# Refining an antibody against an ArnR1-like winged helix-turn-helix protein

The target is an ArnR1-like winged helix-turn-helix domain-containing protein from the TACK group: MRMGPFERKIGLGAGARRKNRTRIEIAASMLEIAKQGVRKTQLMYMGNLSFELLQKYLESLMKADLIELQQEGNQNVYRTTQKGLQFLRDYQDLQKHAAALASKKSMLEKFLSK

The starting binder is an antibody Fv: VH: QVQLQQSGAELSKPGASVKMSCKASGYNFTNYLMHWIKQRPGQGLEWIGYIEPREGDTEYNQNFKDKATLTADKSSSTAYMELSSLTSEDSAVYYCARMGSGSNYWGQGTTLTVSS VL: DIQLTQSPSSLAVSAGDNVTMSCKSSQSLLLSFFNKDALAWYQQKPGQSPKLLIYWASQRHSGVPDRFTGSGSGTDFTLTISRVQVEDLAIYYCHQIASPITFGGGTKLEIK

Modelled complex:
Amino acid sequence: MRMGPFERKIGLGAGARRKNRTRIEIAASMLEIAKQGVRKTQLMYMGNLSFELLQKYLESLMKADLIELQQEGNQNVYRTTQKGLQFLRDYQDLQKHAAALASKKSMLEKFLSK
Amino acid sequence: QVQLQQSGAELSKPGASVKMSCKASGYNFTNYLMHWIKQRPGQGLEWIGYIEPREGDTEYNQNFKDKATLTADKSSSTAYMELSSLTSEDSAVYYCARMGSGSNYWGQGTTLTVSS
Amino acid sequence: DIQLTQSPSSLAVSAGDNVTMSCKSSQSLLLSFFNKDALAWYQQKPGQSPKLLIYWASQRHSGVPDRFTGSGSGTDFTLTISRVQVEDLAIYYCHQIASPITFGGGTKLEIK
């Protein structure tokens, strides 16, 4: 099975544990792009996302008040809320801690490989 | 297996219009954008625009907004492009494509020849 | 619109040579959230539709031989073909999806 690079970047794949990580990664990705306002079709081609999957995530993010729909002329534009910006800060902190743990694990494994 | 089957070659006169088709199979047509690309003989690729087939949303390259009209028929999983007010500069191969980061499916191309 | 400038426009080499071609963007293609450049390379052999070689500047598409290498970031990108083979005769296009969607003018590779 082949996935697009956006889907691989945000962890769309098999496994229950991967599914939960994928949802957080998808949310963060969408909120980051939507800081400057984004249309649904832009998210589709940048991420190679299906309409159905994208619609589900947009609805979930709107329900959580992380993203909001604005009308700009004849176009519907999604924009990250203040609460959504906090979610992004928390996600960035999570990534920083994960990188630190991976580094320490690599050091410990090095001691055992000799 | 994803497949995009385009309609056959077209011969047209200046000033006329032409409508070509791109039939999709092997995936859910209404879940992905359909792009159209122009390539004149011996020249590069030029993005025309895309259509989102479920809701009909389109976006066009500014050079083509008065030239091309993109539509889609969900029931037949077919995208269409109509070119109007044809000139010799419209003579080209036209591709439909489902594209995105890391994913790429192209039709075989439709050759349009515009001559008097 | 973001302009993509490819160089050289054409080149001819012998089988077994290494080849490098350039794509320059008028604006950065770096998508900061992904920390990746929204640039792809396509190969179009005579009489065929374009085929994806490289996306995210350096990621090989499935089935693409290791001799094709994408590199660069920001505004300057390079496609390198090591040990060029006769079947590599094609035009190579760079392509960006950062804003809006554009292609480079292409680099024609001929094999002597």

Antibody residues are marked HC (heavy chain) or LC (light chain), and each chain is numbered sequentially.

The site is mostly helical. Target T41, M44, Y45 and F51 form a largely hydrophobic patch against HC CDR1 and CDR2, bordered by charged target R39, K40 and E52. The LC reaches target S29, E32, Y45 and M46.

All structures and binding outcomes here are computed predictions, not laboratory measurements. Each candidate is built on and compared with the template, the best design so far.

## 1. LC I101F

With LC I101F in CDR3, predicted affinity rises, and this candidate becomes the template. Both side chains rest against target Y45, but an aromatic ring may suit the tyrosine better. LC F33 also gains contact with target I33.

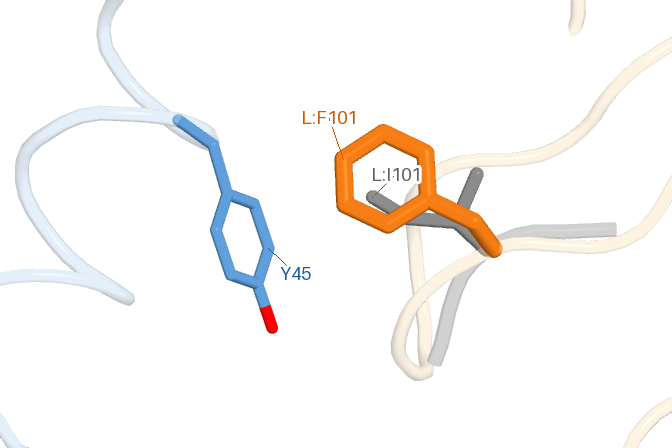
LC I101F beside target Y45, with the old side chain gray, the new one orange and the target blue. Only one of the repeated predictions is pictured each time, with dashes for its possible hydrogen bonds; the description keeps to bonds found in a majority of the models.

## 2. HC L33W

HC L33W in CDR1 scores far below the template. Leucine nestles against target T41, M44 and Y45, whereas the tryptophan candidate cannot be placed reliably. The indole is probably too bulky for this space.

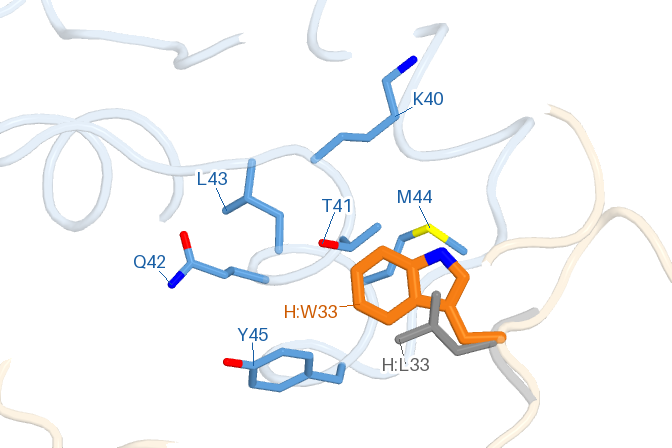
HC L33W overlaid on the earlier pose, near target T41, M44 and Y45.

## 3. LC F33L and LC F101E

Combining LC F33L in CDR1 with LC F101E makes predicted binding much weaker. LC F33 had touched target S29, E32 and I33, and LC F101 target Y45. No dependable pose emerges. Replacing a ring with a charge beside that tyrosine may be costly, but neither mutation is tested alone.

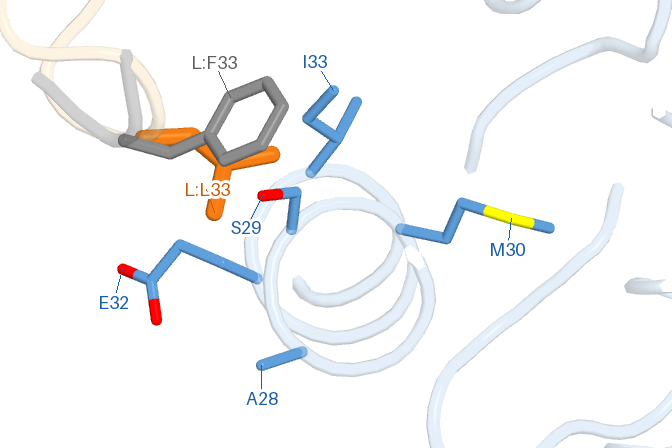
LC F33L overlaid on the earlier pose, near target S29, E32 and I33.

## 4. HC N31F and LC F33S

The CDR1 pair HC N31F and LC F33S is predicted to be severely damaging. In the template, HC N31 hydrogen-bonds to target F51 and E52. Phenylalanine lacks its polar side chain, while serine offers little to replace the LC ring's packing. Either could matter, as the new arrangement is uncertain.

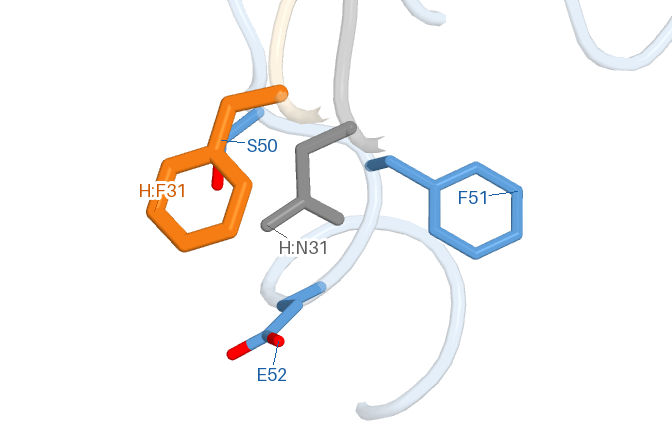
HC N31F beside target S50, F51 and E52.

## 5. HC R54S and LC A98V

Predicted affinity falls sharply with HC R54S in CDR2 and LC A98V in CDR3. The arginine had leaned on target F51, and the alanine grazed target M46. Lost packing or new crowding is plausible, but there is no trustworthy pose to distinguish them.

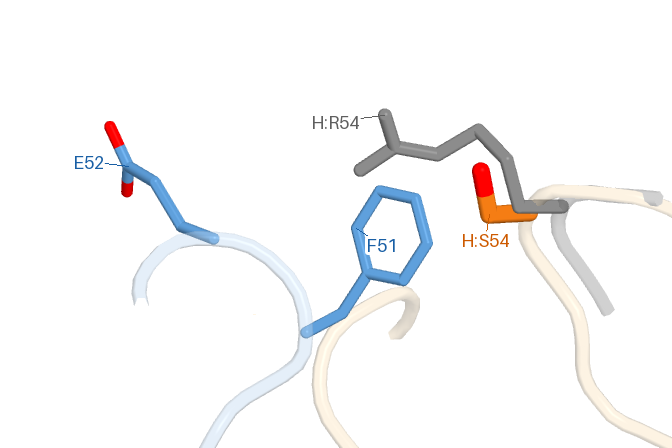
HC R54S beside target F51 and E52.

## 6. HC S101A and LC F34T

Together, HC S101A in CDR3 and LC F34T in CDR1 score above the template, and both are kept. The HC position retains its backbone hydrogen bond to target N48. Where LC F34 touched target M46, threonine meets target A28 and Y91 and hydrogen-bonds to target E32.

Nearby, LC L31 now touches target E32, and LC S32 gains backbone hydrogen bonds to target E32 and Q92. A small polar residue may let this loop settle against the helices, although the HC mutation could contribute.

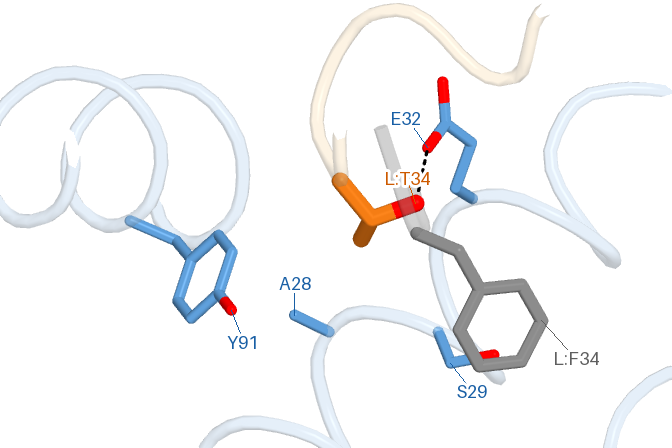
LC F34T near target A28, S29, E32 and Y91, with the old binder overlaid on the new pose.

## 7. LC S32F

Predicted affinity is lower with LC S32F in CDR1. Phenylalanine lies against target E32, but this position's backbone hydrogen bonds to target E32 and Q92 vanish, as does one from LC F33. The added bulk seems to unseat the loop.

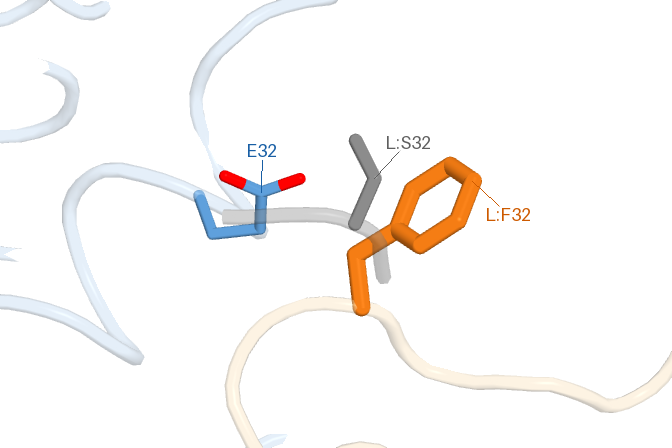
LC S32F beside target E32.

## 8. HC N28S and HC R54L

HC N28S in CDR1 plus HC R54L scores far below the template. The asparagine had only brushed target E52, whereas the arginine formed a salt bridge with it and touched target F51. That makes losing arginine the likelier cause, though the candidate has no reliable pose.

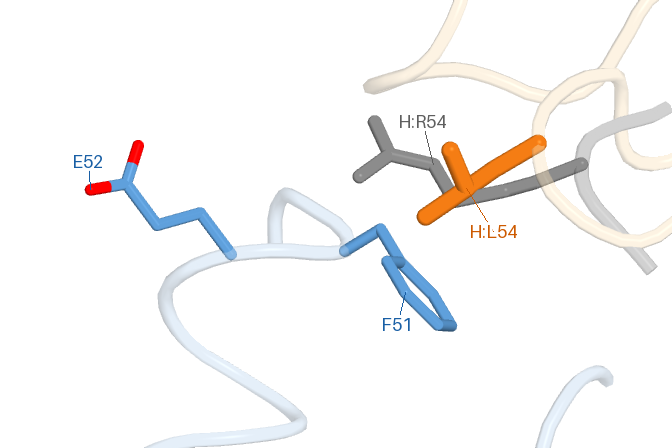
HC R54L beside target F51 and E52.

## 9. HC Y32S

HC Y32S in CDR1 is predicted to be damaging. Tyrosine rests on target S50, while serine merely skims target M44. LC S32 also loses its hydrogen bonds, suggesting that the ring helps steady the wider interface.

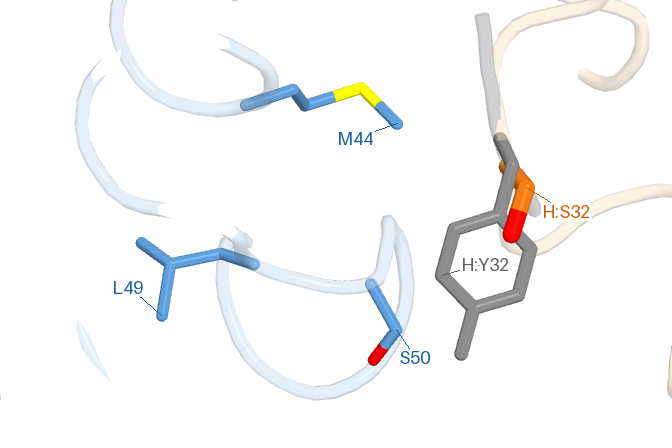
HC Y32S among target M44, L49 and S50.

## 10. HC T58E and LC T34L

Predicted binding is weaker with HC T58E in CDR2 and LC T34L. The HC position loses only a marginal contact with target R39. Leucine gives up threonine's hydrogen bonds to target E32 and scarcely reaches target S29 and M46, while the LC S32 bonds disappear too. This points to the threonine's hydroxyl without isolating it.

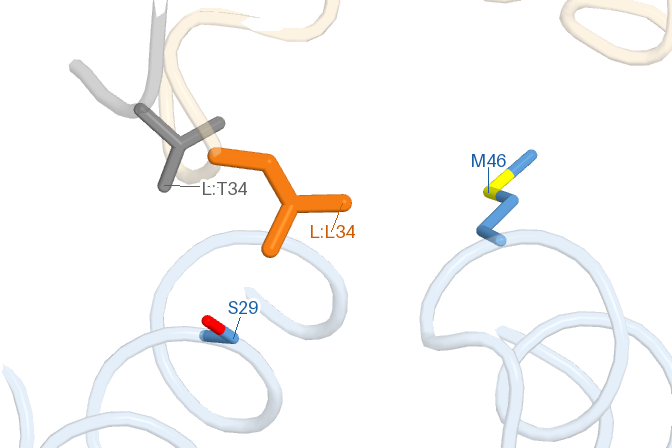
LC T34L near target S29 and M46, with the old binder overlaid on the new pose.

## 11. HC L33S

With HC L33S, predicted affinity falls. Serine hydrogen-bonds to target T41 but loses leucine's packing against target M44 and Y45. The antibody shifts, and HC N31 loses its bonds to the target backbone. Alongside the tryptophan result, this suggests a need for a medium-sized hydrophobic residue.

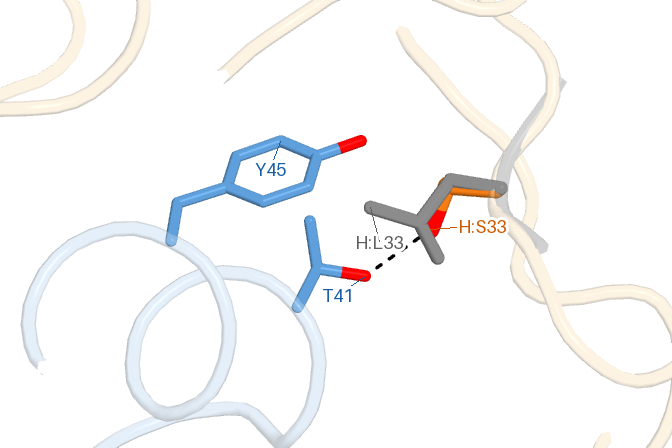
HC L33S near target T41 and Y45, with the old binder overlaid on the new pose.

## 12. HC Y50D and HC E55I

Predicted affinity is far lower with HC Y50D and HC E55I, both in CDR2. The tyrosine had hydrogen-bonded to target R39 and T41 and lain against target Y45. The glutamate had formed a salt bridge with target K40. No convincing pose remains, and either loss could be responsible.

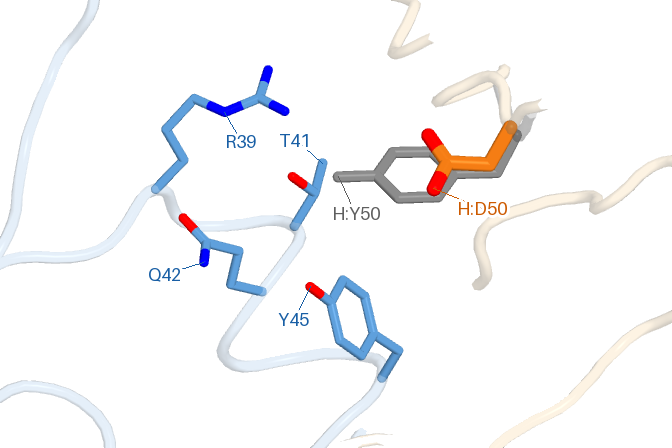
HC Y50D overlaid on the earlier pose, near target R39, T41, Q42 and Y45.

## 13. HC R54L and LC K36L

Pairing HC R54L with LC K36L in CDR1 leaves predicted binding much weaker. HC L54 still touches target F51 but cannot form the salt bridge to target E52. LC position 36 makes no lasting target contact before or after. Losing arginine is again the suspect, though an indirect LC effect is possible.

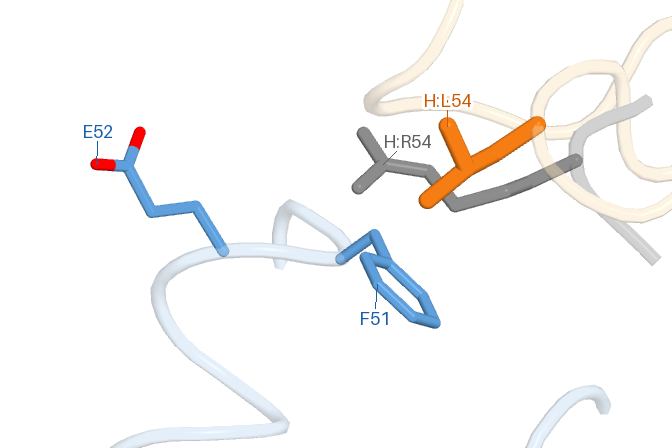
HC R54L next to target F51 and E52.

## 14. HC E52L and LC F33I

HC E52L in CDR2 with LC F33I is predicted to be advantageous, and both enter the template. Leucine meets target T41, M44 and F51 just as glutamate did, plausibly without the cost of burying a charge.

LC I33 keeps the backbone hydrogen bond to target E32 and contact with target L88, trading target K35 and R89 for Q92. Nearby LC residues gain packing, while HC N31 and LC S32 each lose a hydrogen bond. Neither mutation can take sole credit.

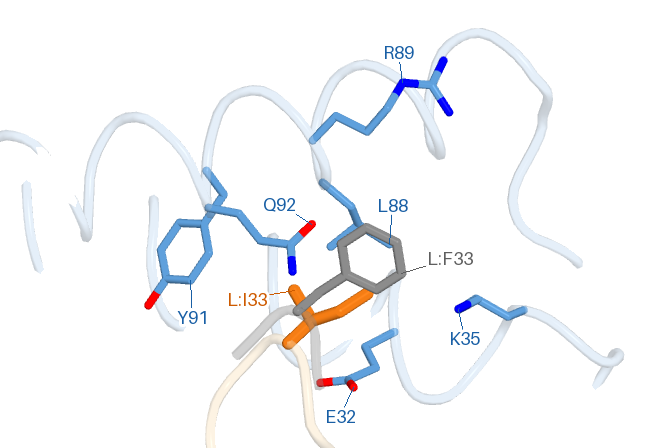
LC F33I among target E32, K35, L88, R89 and Q92.

## 15. LC I33Y

LC I33Y is predicted to be tolerated, scoring about level with the template, which stays unchanged. Tyrosine preserves isoleucine's contacts and adds target K35 and R89, while LC L31 loses contact with target I33. Touching more residues here brings no evident gain.

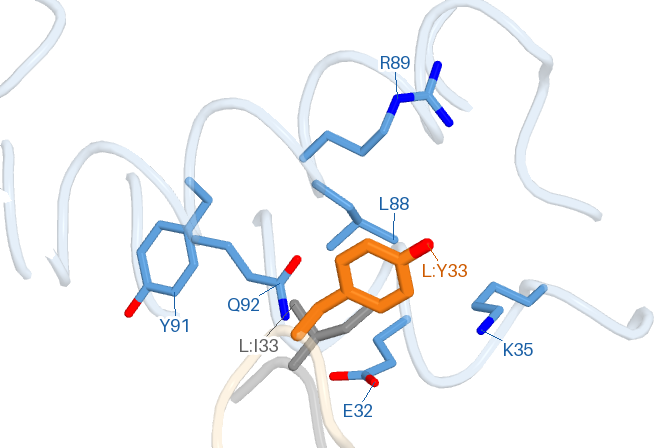
LC I33Y among target E32, K35, L88, R89 and Q92.

## 16. HC L52H

HC L52H scores below the template. Histidine still reaches target M44 and F51 but misses target T41, and HC E55 loses contact with target F51. A polar ring probably fits this hydrophobic patch less well than leucine.

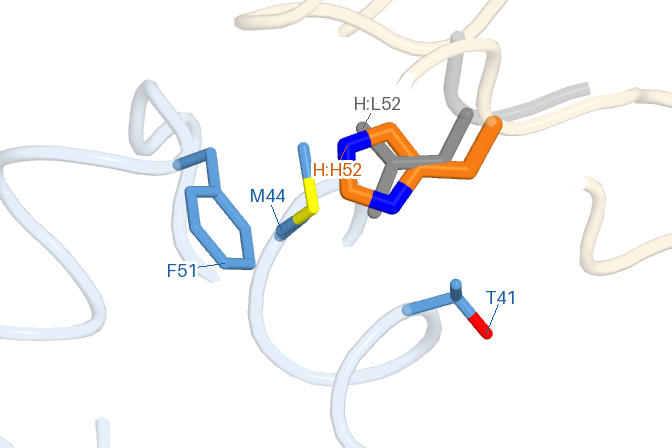
HC L52H among target T41, M44 and F51.

## The final design

Candidate 14 is the best overall, with far higher predicted affinity than the starting antibody. It carries HC E52L, HC S101A, LC F33I, LC F34T and LC I101F.

Final sequence: VH: QVQLQQSGAELSKPGASVKMSCKASGYNFTNYLMHWIKQRPGQGLEWIGYILPREGDTEYNQNFKDKATLTADKSSSTAYMELSSLTSEDSAVYYCARMGAGSNYWGQGTTLTVSS VL: DIQLTQSPSSLAVSAGDNVTMSCKSSQSLLLSITNKDALAWYQQKPGQSPKLLIYWASQRHSGVPDRFTGSGSGTDFTLTISRVQVEDLAIYYCHQIASPFTFGGGTKLEIK

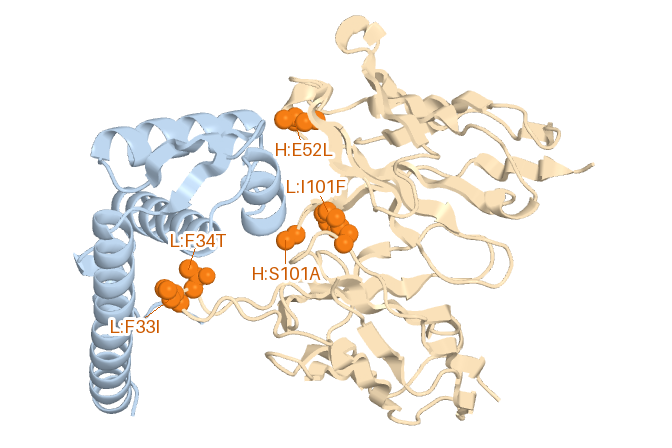
The final complex, with the target pale blue, the antibody pale orange and mutated side chains as orange spheres.

## What this target wants from a binder

The predictions favor well-fitted hydrophobic side chains over target T41, M44, Y45 and F51: leucine at HC 33 and HC 52, and phenylalanine at LC 101. They also favor tyrosine at HC 32, against target S50.

Around this core, they support keeping the hydrogen-bonding HC N31 and HC Y50, along with HC R54 and HC E55, although these were changed only in paired mutations. HC E59, never varied, supplies a modelled salt bridge to target R39.

In LC CDR1, the favored arrangement hydrogen-bonds to target E32, with small polar residues at LC 32 and LC 34. LC 33 accepts isoleucine or tyrosine.

The predictions argue against very large or very small residues at HC 33, histidine at HC 52 and bulk at LC 32. More tentatively, they also disfavor charge against the hydrophobic patch and large hydrophobic residues at LC 34.